Q: The target is a DUF7041 domain-containing protein from Araneoidea.

Target sequence: MPNDQSASIARVAMKAPPFWRANPALWFRQIESQFTLVGVTSEITKFHHIVAALQPEELEVVGDIMLNPPADEPYDALRKRLCSQYADFEEQRLRDLISGMQLGDRKPSRLLWK

Starting minibinder: SNAGLSPGERARRRRRQVRRAYARFKGYVAEDLPAMRAAGLSPEERRRQVRQMRRRLNALLRRELAAQ

Co-folded model of the target and the binder:
């Protein structure tokens, strides 16, 4: 029963869209709607769908949860971590845009990239 | 440095600052639009999100320019 059908099942069920750093709350609302439509209810199944939608930088934010998922609610742990860690993302992105303008030709995005 | 600028030079610098802010803002919107579409937002919902983003930028700009 647990054999090589994982790729086929993933193709039939759903594929989460790329994580939306600027608005995690709306992203999770949409993905939870998709889970409902396709009948996904398992915490661990939802967990794997979220992980598959993350870029490397986002995976760093949840690395401890990936390496040692909570037995009880691994999806909930991911959701809370991503929402809290990116809560200020849009405002900080806009502040960096404005801060770079005040410093003349300084390039805040280059400094932040590291 | 802003320390040696005349009033006219400061005014031109602020106008450039505003123009660059809106040009960079367009880039941020372009980065978010695919995520909005993939998340299933309708065109109207996407326009609403962009308006909210622009209002936040405008509020931050007003605060920054008033502090100068």
């Amino acid at each position: 029963m647990p054999n090589d059908q994982s790729a086929s099942i993933a193709r039939v069920a759903m594929k989460a869209p790329p994580f939306w750093r600027a608005n995690p709350a709306l992203w999770f609302r949409q993905i939870e709607s998709q889970f409902t439509l396709v009948g996904v209810t398992s915490e661990i199944t939802k967990f794997h769908h979220i992980v598959a939608a993350l870029q490397p930088e986002e995976l760093e934010v949840v690395g401890d949860i990936m390496l040692n998922p909570p037995a009880d609610e691994p999806y909930d742990a991911l959701r809370k971590r991503l929402c809290s860690q990116y809560a200020d993302f849009e405002e900080q992105r806009l502040r960096d845009l404005i801060s770079g303008m005040q410093l003349g030709d300084r390039k805040p995005s280059r400094l932040l990239w590291k | 440095s802003n320390a040696g600028l005349s009033p006219g030079e400061r005014a031109r610098r602020r106008r450039r600052q505003v123009r660059r802010a809106y040009a960079r803002f367009k880039g941020y919107v372009a980065e978010d639009l695919p995520a909005m579409r993939a998340a299933g937002l309708s065109p109207e919902e996407r326009r609403r999100q962009v308006r909210q983003m622009r209002r936040r930028l405008n509020a931050l700009l007003r605060r920054e320019l008033a502090a100068q």

A: All structures and binding effects here are computed predictions, not experimental findings.

Q: The binder's R24 lies against target L97 and hydrogen-bonds to its backbone. Does R24K cost us anything in binding?

A: No, predicted binding holds about level. Lysine keeps the L97 contact without the hydrogen bond, which suggests that bond is dispensable. The parent sequence, meaning the best design so far, stays unchanged.

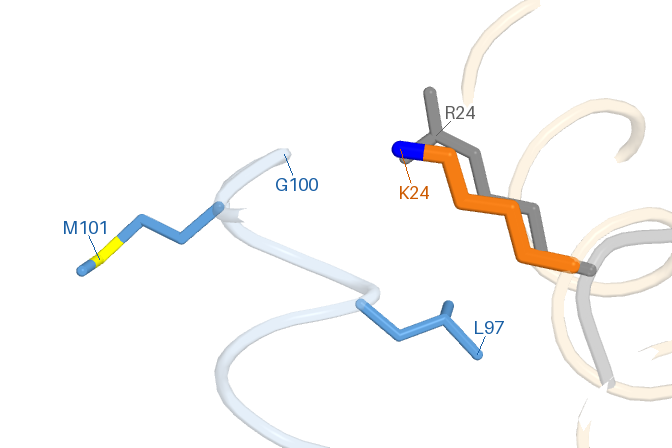
R24K beside target L97, G100 and M101, with the old side chain gray, the new one orange and target residues blue. Dashes in these pictures mark polar contacts in a single prediction; only those that persist from model to model count as bonds in the text.

Q: In the binder's first helix, R13 has no steady target contact and F25 touches target L94. Does R13Q+F25R compromise recognition?

A: Yes, predicted recognition suffers, and no reliable pose emerges. Placing a charge against leucine is a plausible cause, though this round cannot separate the two mutations.

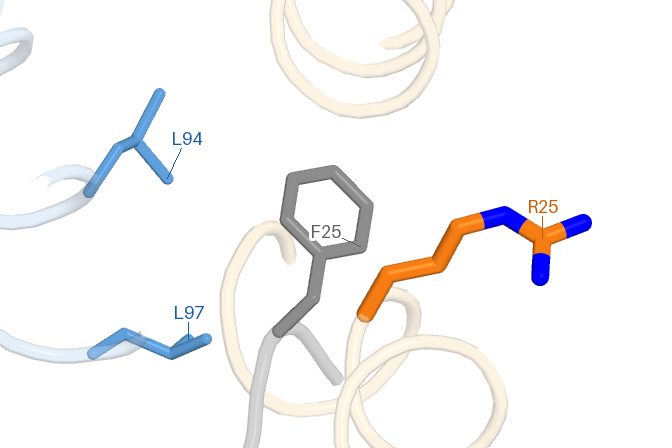
F25R near target L94 and L97, with the variant overlaid on the earlier design's pose.

Q: Returning to the binder's R24 and its contact with target L97, is R24F likely to gain or lose affinity?

A: It is predicted to lose a great deal, and the binder cannot be placed with confidence. Since lysine is tolerated, the site may need a flexible, positively charged side chain rather than a rigid ring.

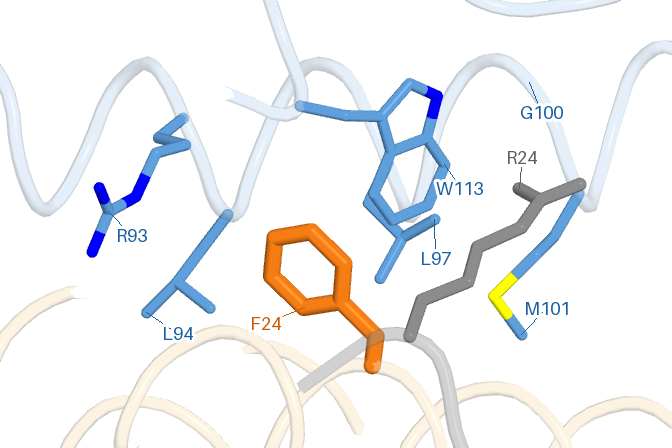
R24F among target R93, L94, L97, G100, M101 and W113.

Q: The binder's A21 touches target M101, while L57, in the second helix, meets target L94 and I98. Does A21V+L57F cost any binding?

A: No, it gains predicted binding and becomes the parent sequence. V21 reaches target I98 as well as M101, and F57 keeps both leucine's partners. Elsewhere, binder L65 meets target M101, and binder D32 trades its salt bridge with target R93 for packing and a hydrogen bond with target W20. Larger hydrophobic side chains probably fit this nonpolar surface more fully, but neither mutation can be credited alone.

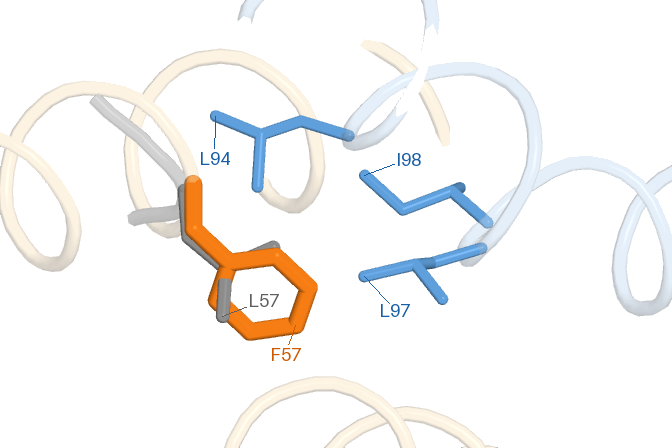
L57F with target L94, L97 and I98.

Q: The binder's F25 still rests on target L94. Does F25D compromise recognition?

A: Yes, severely in the predictions, which give no dependable pose. Aspartate removes the ring and brings a charge that is costly to shield from water. Together with the arginine variant, this suggests that charge of either sign suits the position poorly.

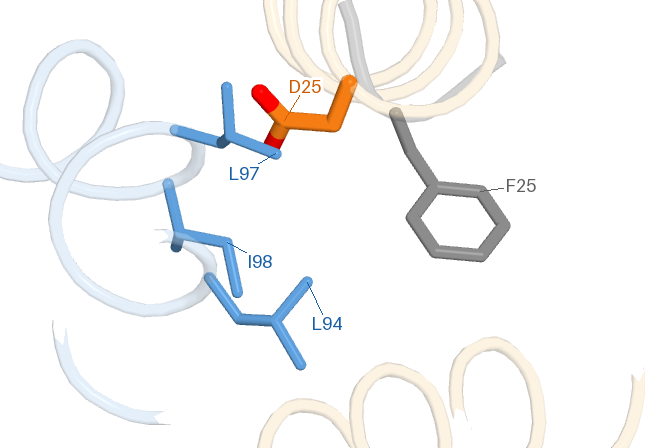
F25D near target L94, L97 and I98, with the variant overlaid on the earlier design's pose.

Q: Binder Y28 lies across target R93, L94 and L97. Binder D32 touches and hydrogen-bonds to target W20, close to the like charge of target E90. Assess whether Y28Q+D32I is likely to gain or lose affinity.

A: A large loss is predicted, with no trustworthy pose. Losing tyrosine's broad packing surface, losing the polar group at position 32, or both could be responsible.

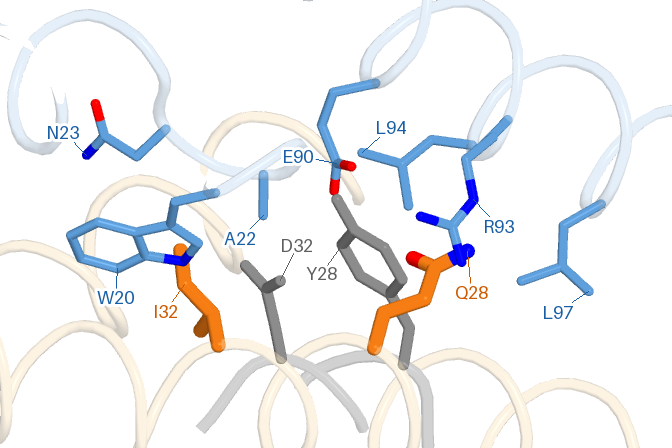
Y28Q+D32I with target residues including W20, E90, R93, L94 and L97.

Q: L41, in the binder's loop, contacts target W20, and binder E45 only grazes target Q30. Does L41S+E45Y cost us binding?

A: Yes, modelled binding falls sharply and the pose becomes uncertain. Small, polar serine may leave the target's tryptophan less covered, although the added tyrosine could also interfere.

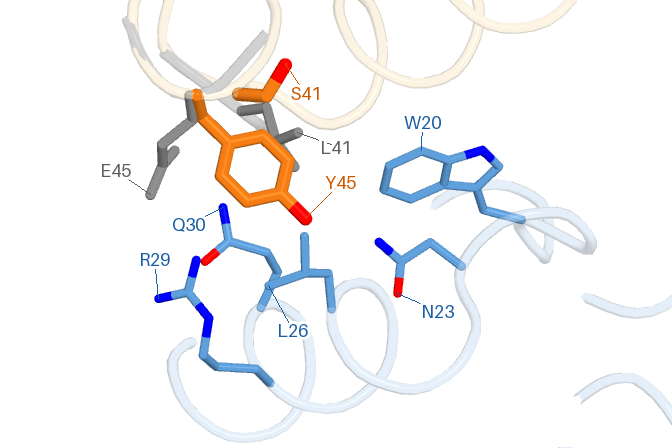
L41S+E45Y near target W20, N23, L26, R29 and Q30, with the variant overlaid on the earlier design's pose.

Q: A39, late in the binder's first helix, only brushes target P17, W20, W27 and Q30. Does A39M compromise recognition?

A: No, predicted recognition improves, and A39M joins the parent sequence. Methionine packs against all four residues, and its backbone hydrogen-bonds to target Q30. It probably fills a largely hydrophobic pocket that alanine leaves empty. Binder D32 regains its salt bridge with target R93, while binder L41 and E64 lose contact with target W20 and Q102, respectively.

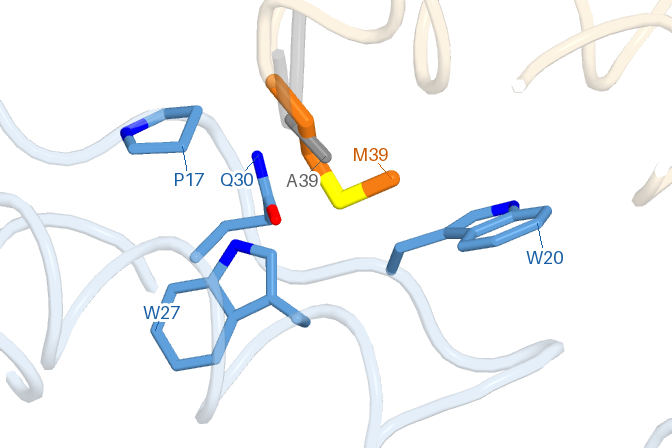
A39M with target P17, W20, W27 and Q30.

Q: Neither R14 nor V18, in the binder's first helix, touches the target steadily. Is R14N+V18A likely to gain or lose affinity?

A: It is expected to lose heavily. The new residues make no steady contact either; binder V21 loses target I98, and binder L60 gains target E91. Those shifts do not explain so large a drop. The binder's own helix or core might be weakened.

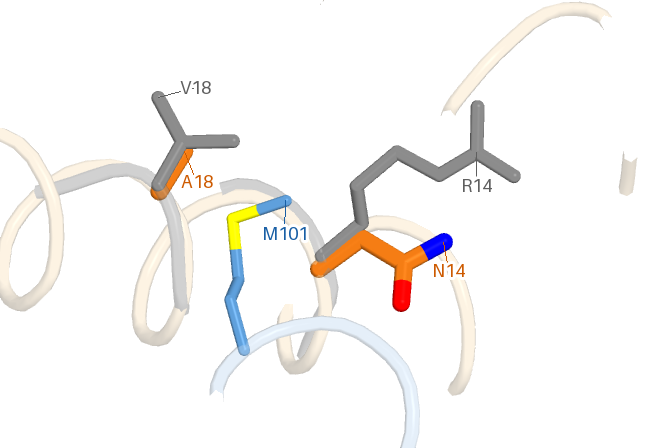
R14N+V18A with target M101, the old binder overlaid on the new pose.

Q: Binder L41 now sits against target L26 and Q30, and binder L61 against target I98. Is there a binding cost to L41K+L61F?

A: Yes, a large predicted one, with no convincing pose. Lysine adds charge beside a target leucine, and phenylalanine may crowd I98. Both pairs that replace L41 with a polar residue fare badly, but neither isolates that position.

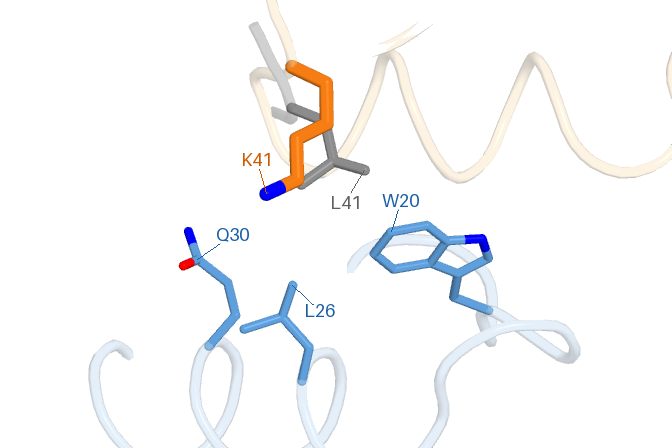
L41K with target W20, L26 and Q30.

Q: Binder F25 touches target L94, and binder M39 occupies the pocket of target P17, W20, W27 and Q30. Does F25I+M39I compromise recognition?

A: No, predicted recognition is about the same, so the parent sequence stands. I39 keeps the pocket contacts and backbone hydrogen bond and adds target L26, while I25 shifts to target L97 and W113. Binder Q17, Y22 and V50 pick up target Q102, L112 and W113, respectively, and binder V21 loses target I98. Both sites seem to accept another hydrophobic residue, at least in combination.

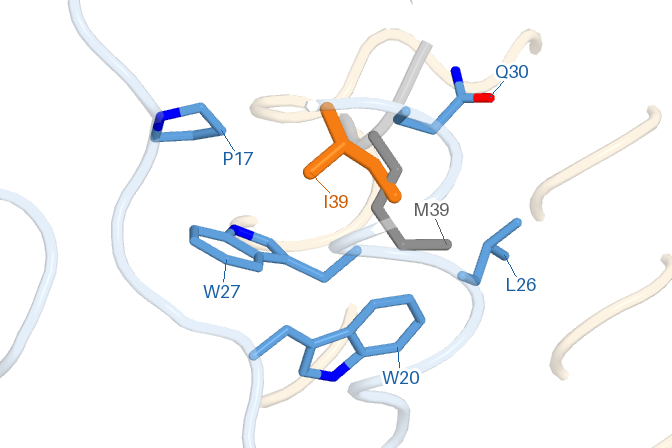
M39I with target P17, W20, L26, W27 and Q30.

Q: Q49, in the binder's second helix, hydrogen-bonds to target N23 and touches L26. Assess whether Q49Y is likely to gain or lose affinity.

A: It is predicted to lose affinity. Tyrosine lies against target W20 and N23 and hydrogen-bonds to E90 instead. Despite added packing by binder M53 and L60, the D32 salt bridge to target R93 and the M39 backbone bond to target Q30 disappear. The ring may nudge the binder away from a better fit.

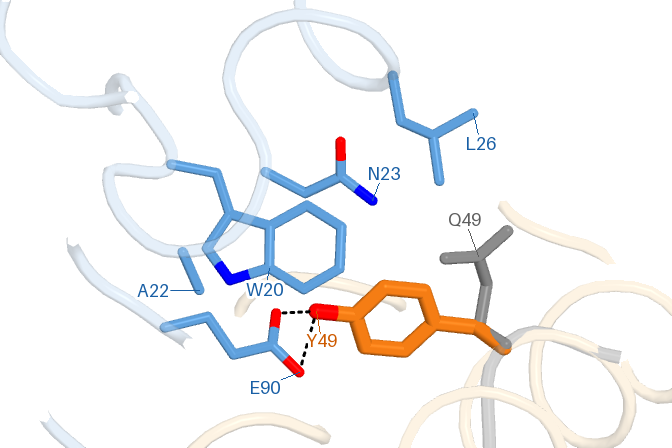
Q49Y with target W20, A22, N23, L26 and E90.

Q: Near the binder's C-terminus, E64 leans on target I98. Does E64I cost us anything?

A: Yes, computed binding weakens. Isoleucine still touches target I98, binder L60 joins it there, and binder Y28 gains a hydrogen bond to target R93, so the contacts do not explain the loss. Glutamate's charge may be useful near target R95.

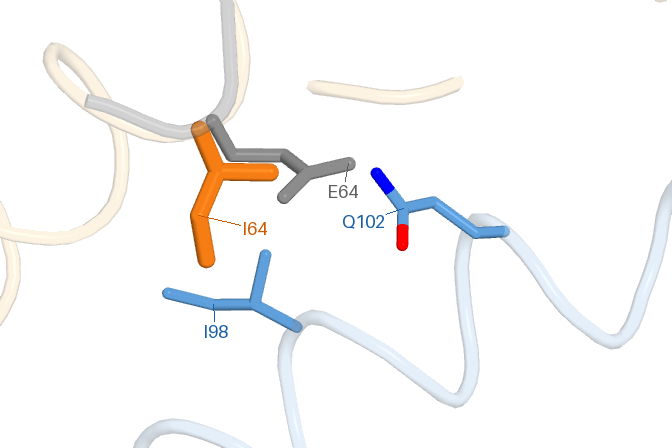
E64I with target I98 and Q102.

Q: M36, in the binder's first helix, rests against target W20. Does M36V compromise recognition?

A: Yes, predicted recognition is far poorer, and no pose is reliable. Short, branched valine may fail to reach the tryptophan, and it is also less favorable in a helix.

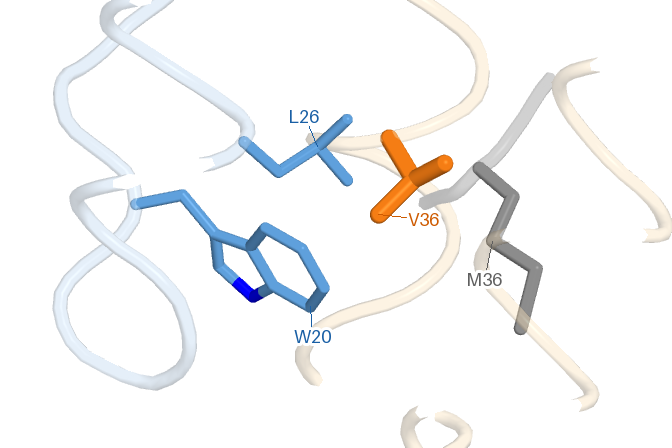
M36V with target W20 and L26.

Q: At that same contact between binder M36 and target W20, is M36W likely to gain or lose affinity?

A: A steep loss is predicted. The new ring still touches target W20, but salt bridges from binder D32 to target R93 and from binder R56 to target E90 are lost. With both smaller and larger replacements faring badly, methionine's slender, flexible shape probably matters.

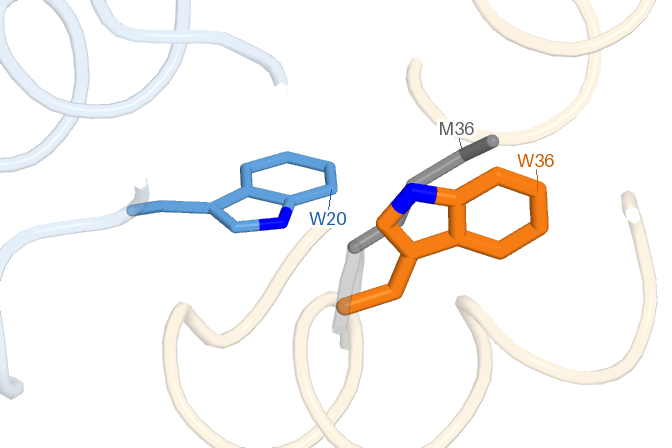
M36W with target W20.

Q: Binder F25 contacts target L94, and binder R56 forms that salt bridge with target E90. Does F25Y+R56K cost any binding?

A: No, predicted binding roughly holds, and the parent sequence is kept. Y25 stays on target L94, while K56 preserves the bridge and touches target E91 and L94. Binder V21 loses target I98. Retaining the ring and the positive charge probably explains the tolerance.

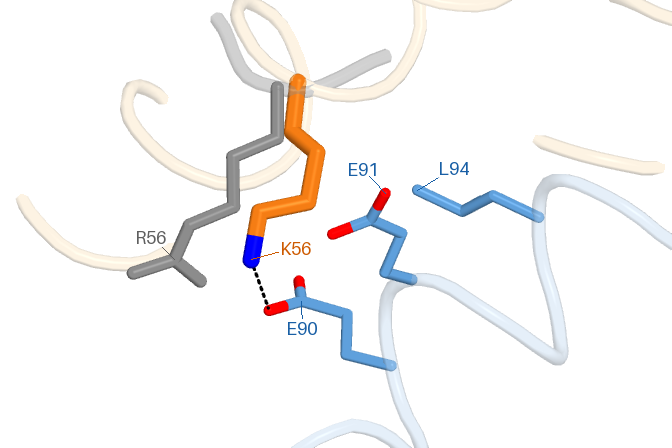
R56K with target E90, E91 and L94.

Q: Binder M39 nestles among target P17, W20, W27 and Q30, its backbone bonded to Q30. Does M39Y compromise recognition?

A: Yes, greatly, according to the predictions. Tyrosine keeps target P17, W20 and W27 and hydrogen-bonds to the P18 backbone, but loses Q30. Binder D32 and A35 come away from target W20, and the bridge to target R93 breaks. A pocket that accepts methionine or isoleucine may be too tight for this ring.

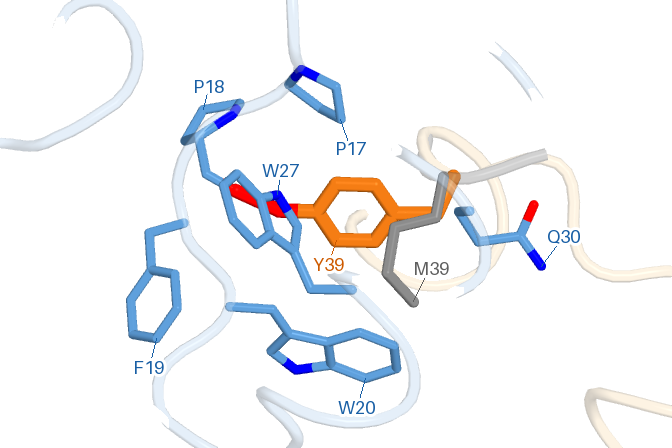
M39Y with target P17, P18, F19, W20, W27 and Q30.

Q: Binder D32 touches target W20 and forms the salt bridge with target R93. Assess whether D32N is likely to gain or lose affinity.

A: It is predicted to gain affinity, and D32N enters the parent sequence. Asparagine gives up the bridge and hydrogen-bonds to target W20. Binder M39 gains target L26 and binder L41 regains W20, while binder R56 loses its bridge to target E90. A neutral amide may serve the tryptophan without the cost of partly burying a charge.

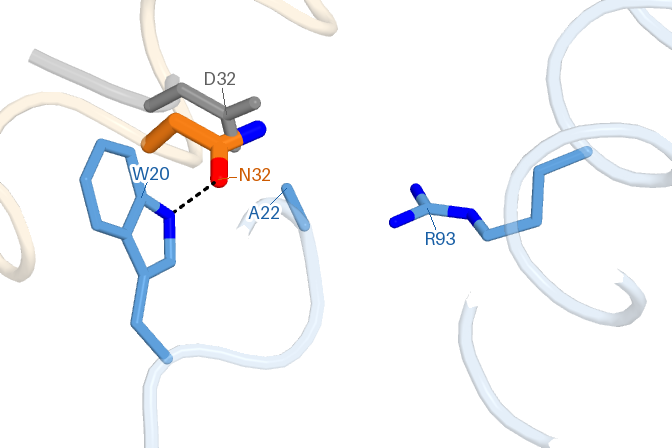
D32N with target W20, A22 and R93.

Q: Which design is best overall?

A: The one carrying A21V+D32N+A39M+L57F, which is predicted to bind far better than the start, with a confidently modelled interface.

Its sequence: SNAGLSPGERARRRRRQVRRVYARFKGYVAENLPAMRAMGLSPEERRRQVRQMRRRFNALLRRELAAQ

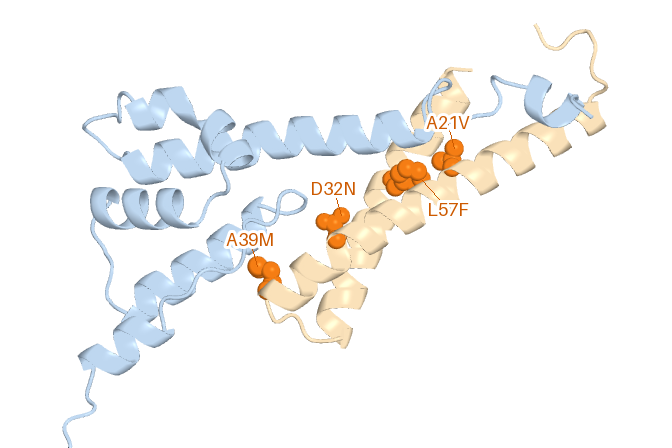
The whole final complex, with the target pale blue, the binder pale orange and side chains that differ from the start as orange spheres.

Q: What does this target want from a binder?

A: The predictions favor covering two hydrophobic patches. Around target W20 and the neighboring P17, L26, W27 and Q30, they favor methionine at binder position 36, methionine or perhaps isoleucine at 39, and neutral hydrogen-bonding amides at 32 and 49. Leucine at 41 probably helps too.

Along the target helix bearing L94, L97 and I98, they favor binder V21, Y28, F57 and L61, though the evidence for each comes from paired mutations. They also support arginine or lysine at binder position 24, an uncharged hydrophobic or aromatic residue at 25, and glutamate at 64, which pairs with target R95 in the final model.

They argue against charge at binder position 25, valine at 36, isoleucine at 64, and the aromatic replacements tried at 24, 36, 39 and 49. They also favor leaving the binder's R14 and V18 pair intact, even though neither steadily touches the target.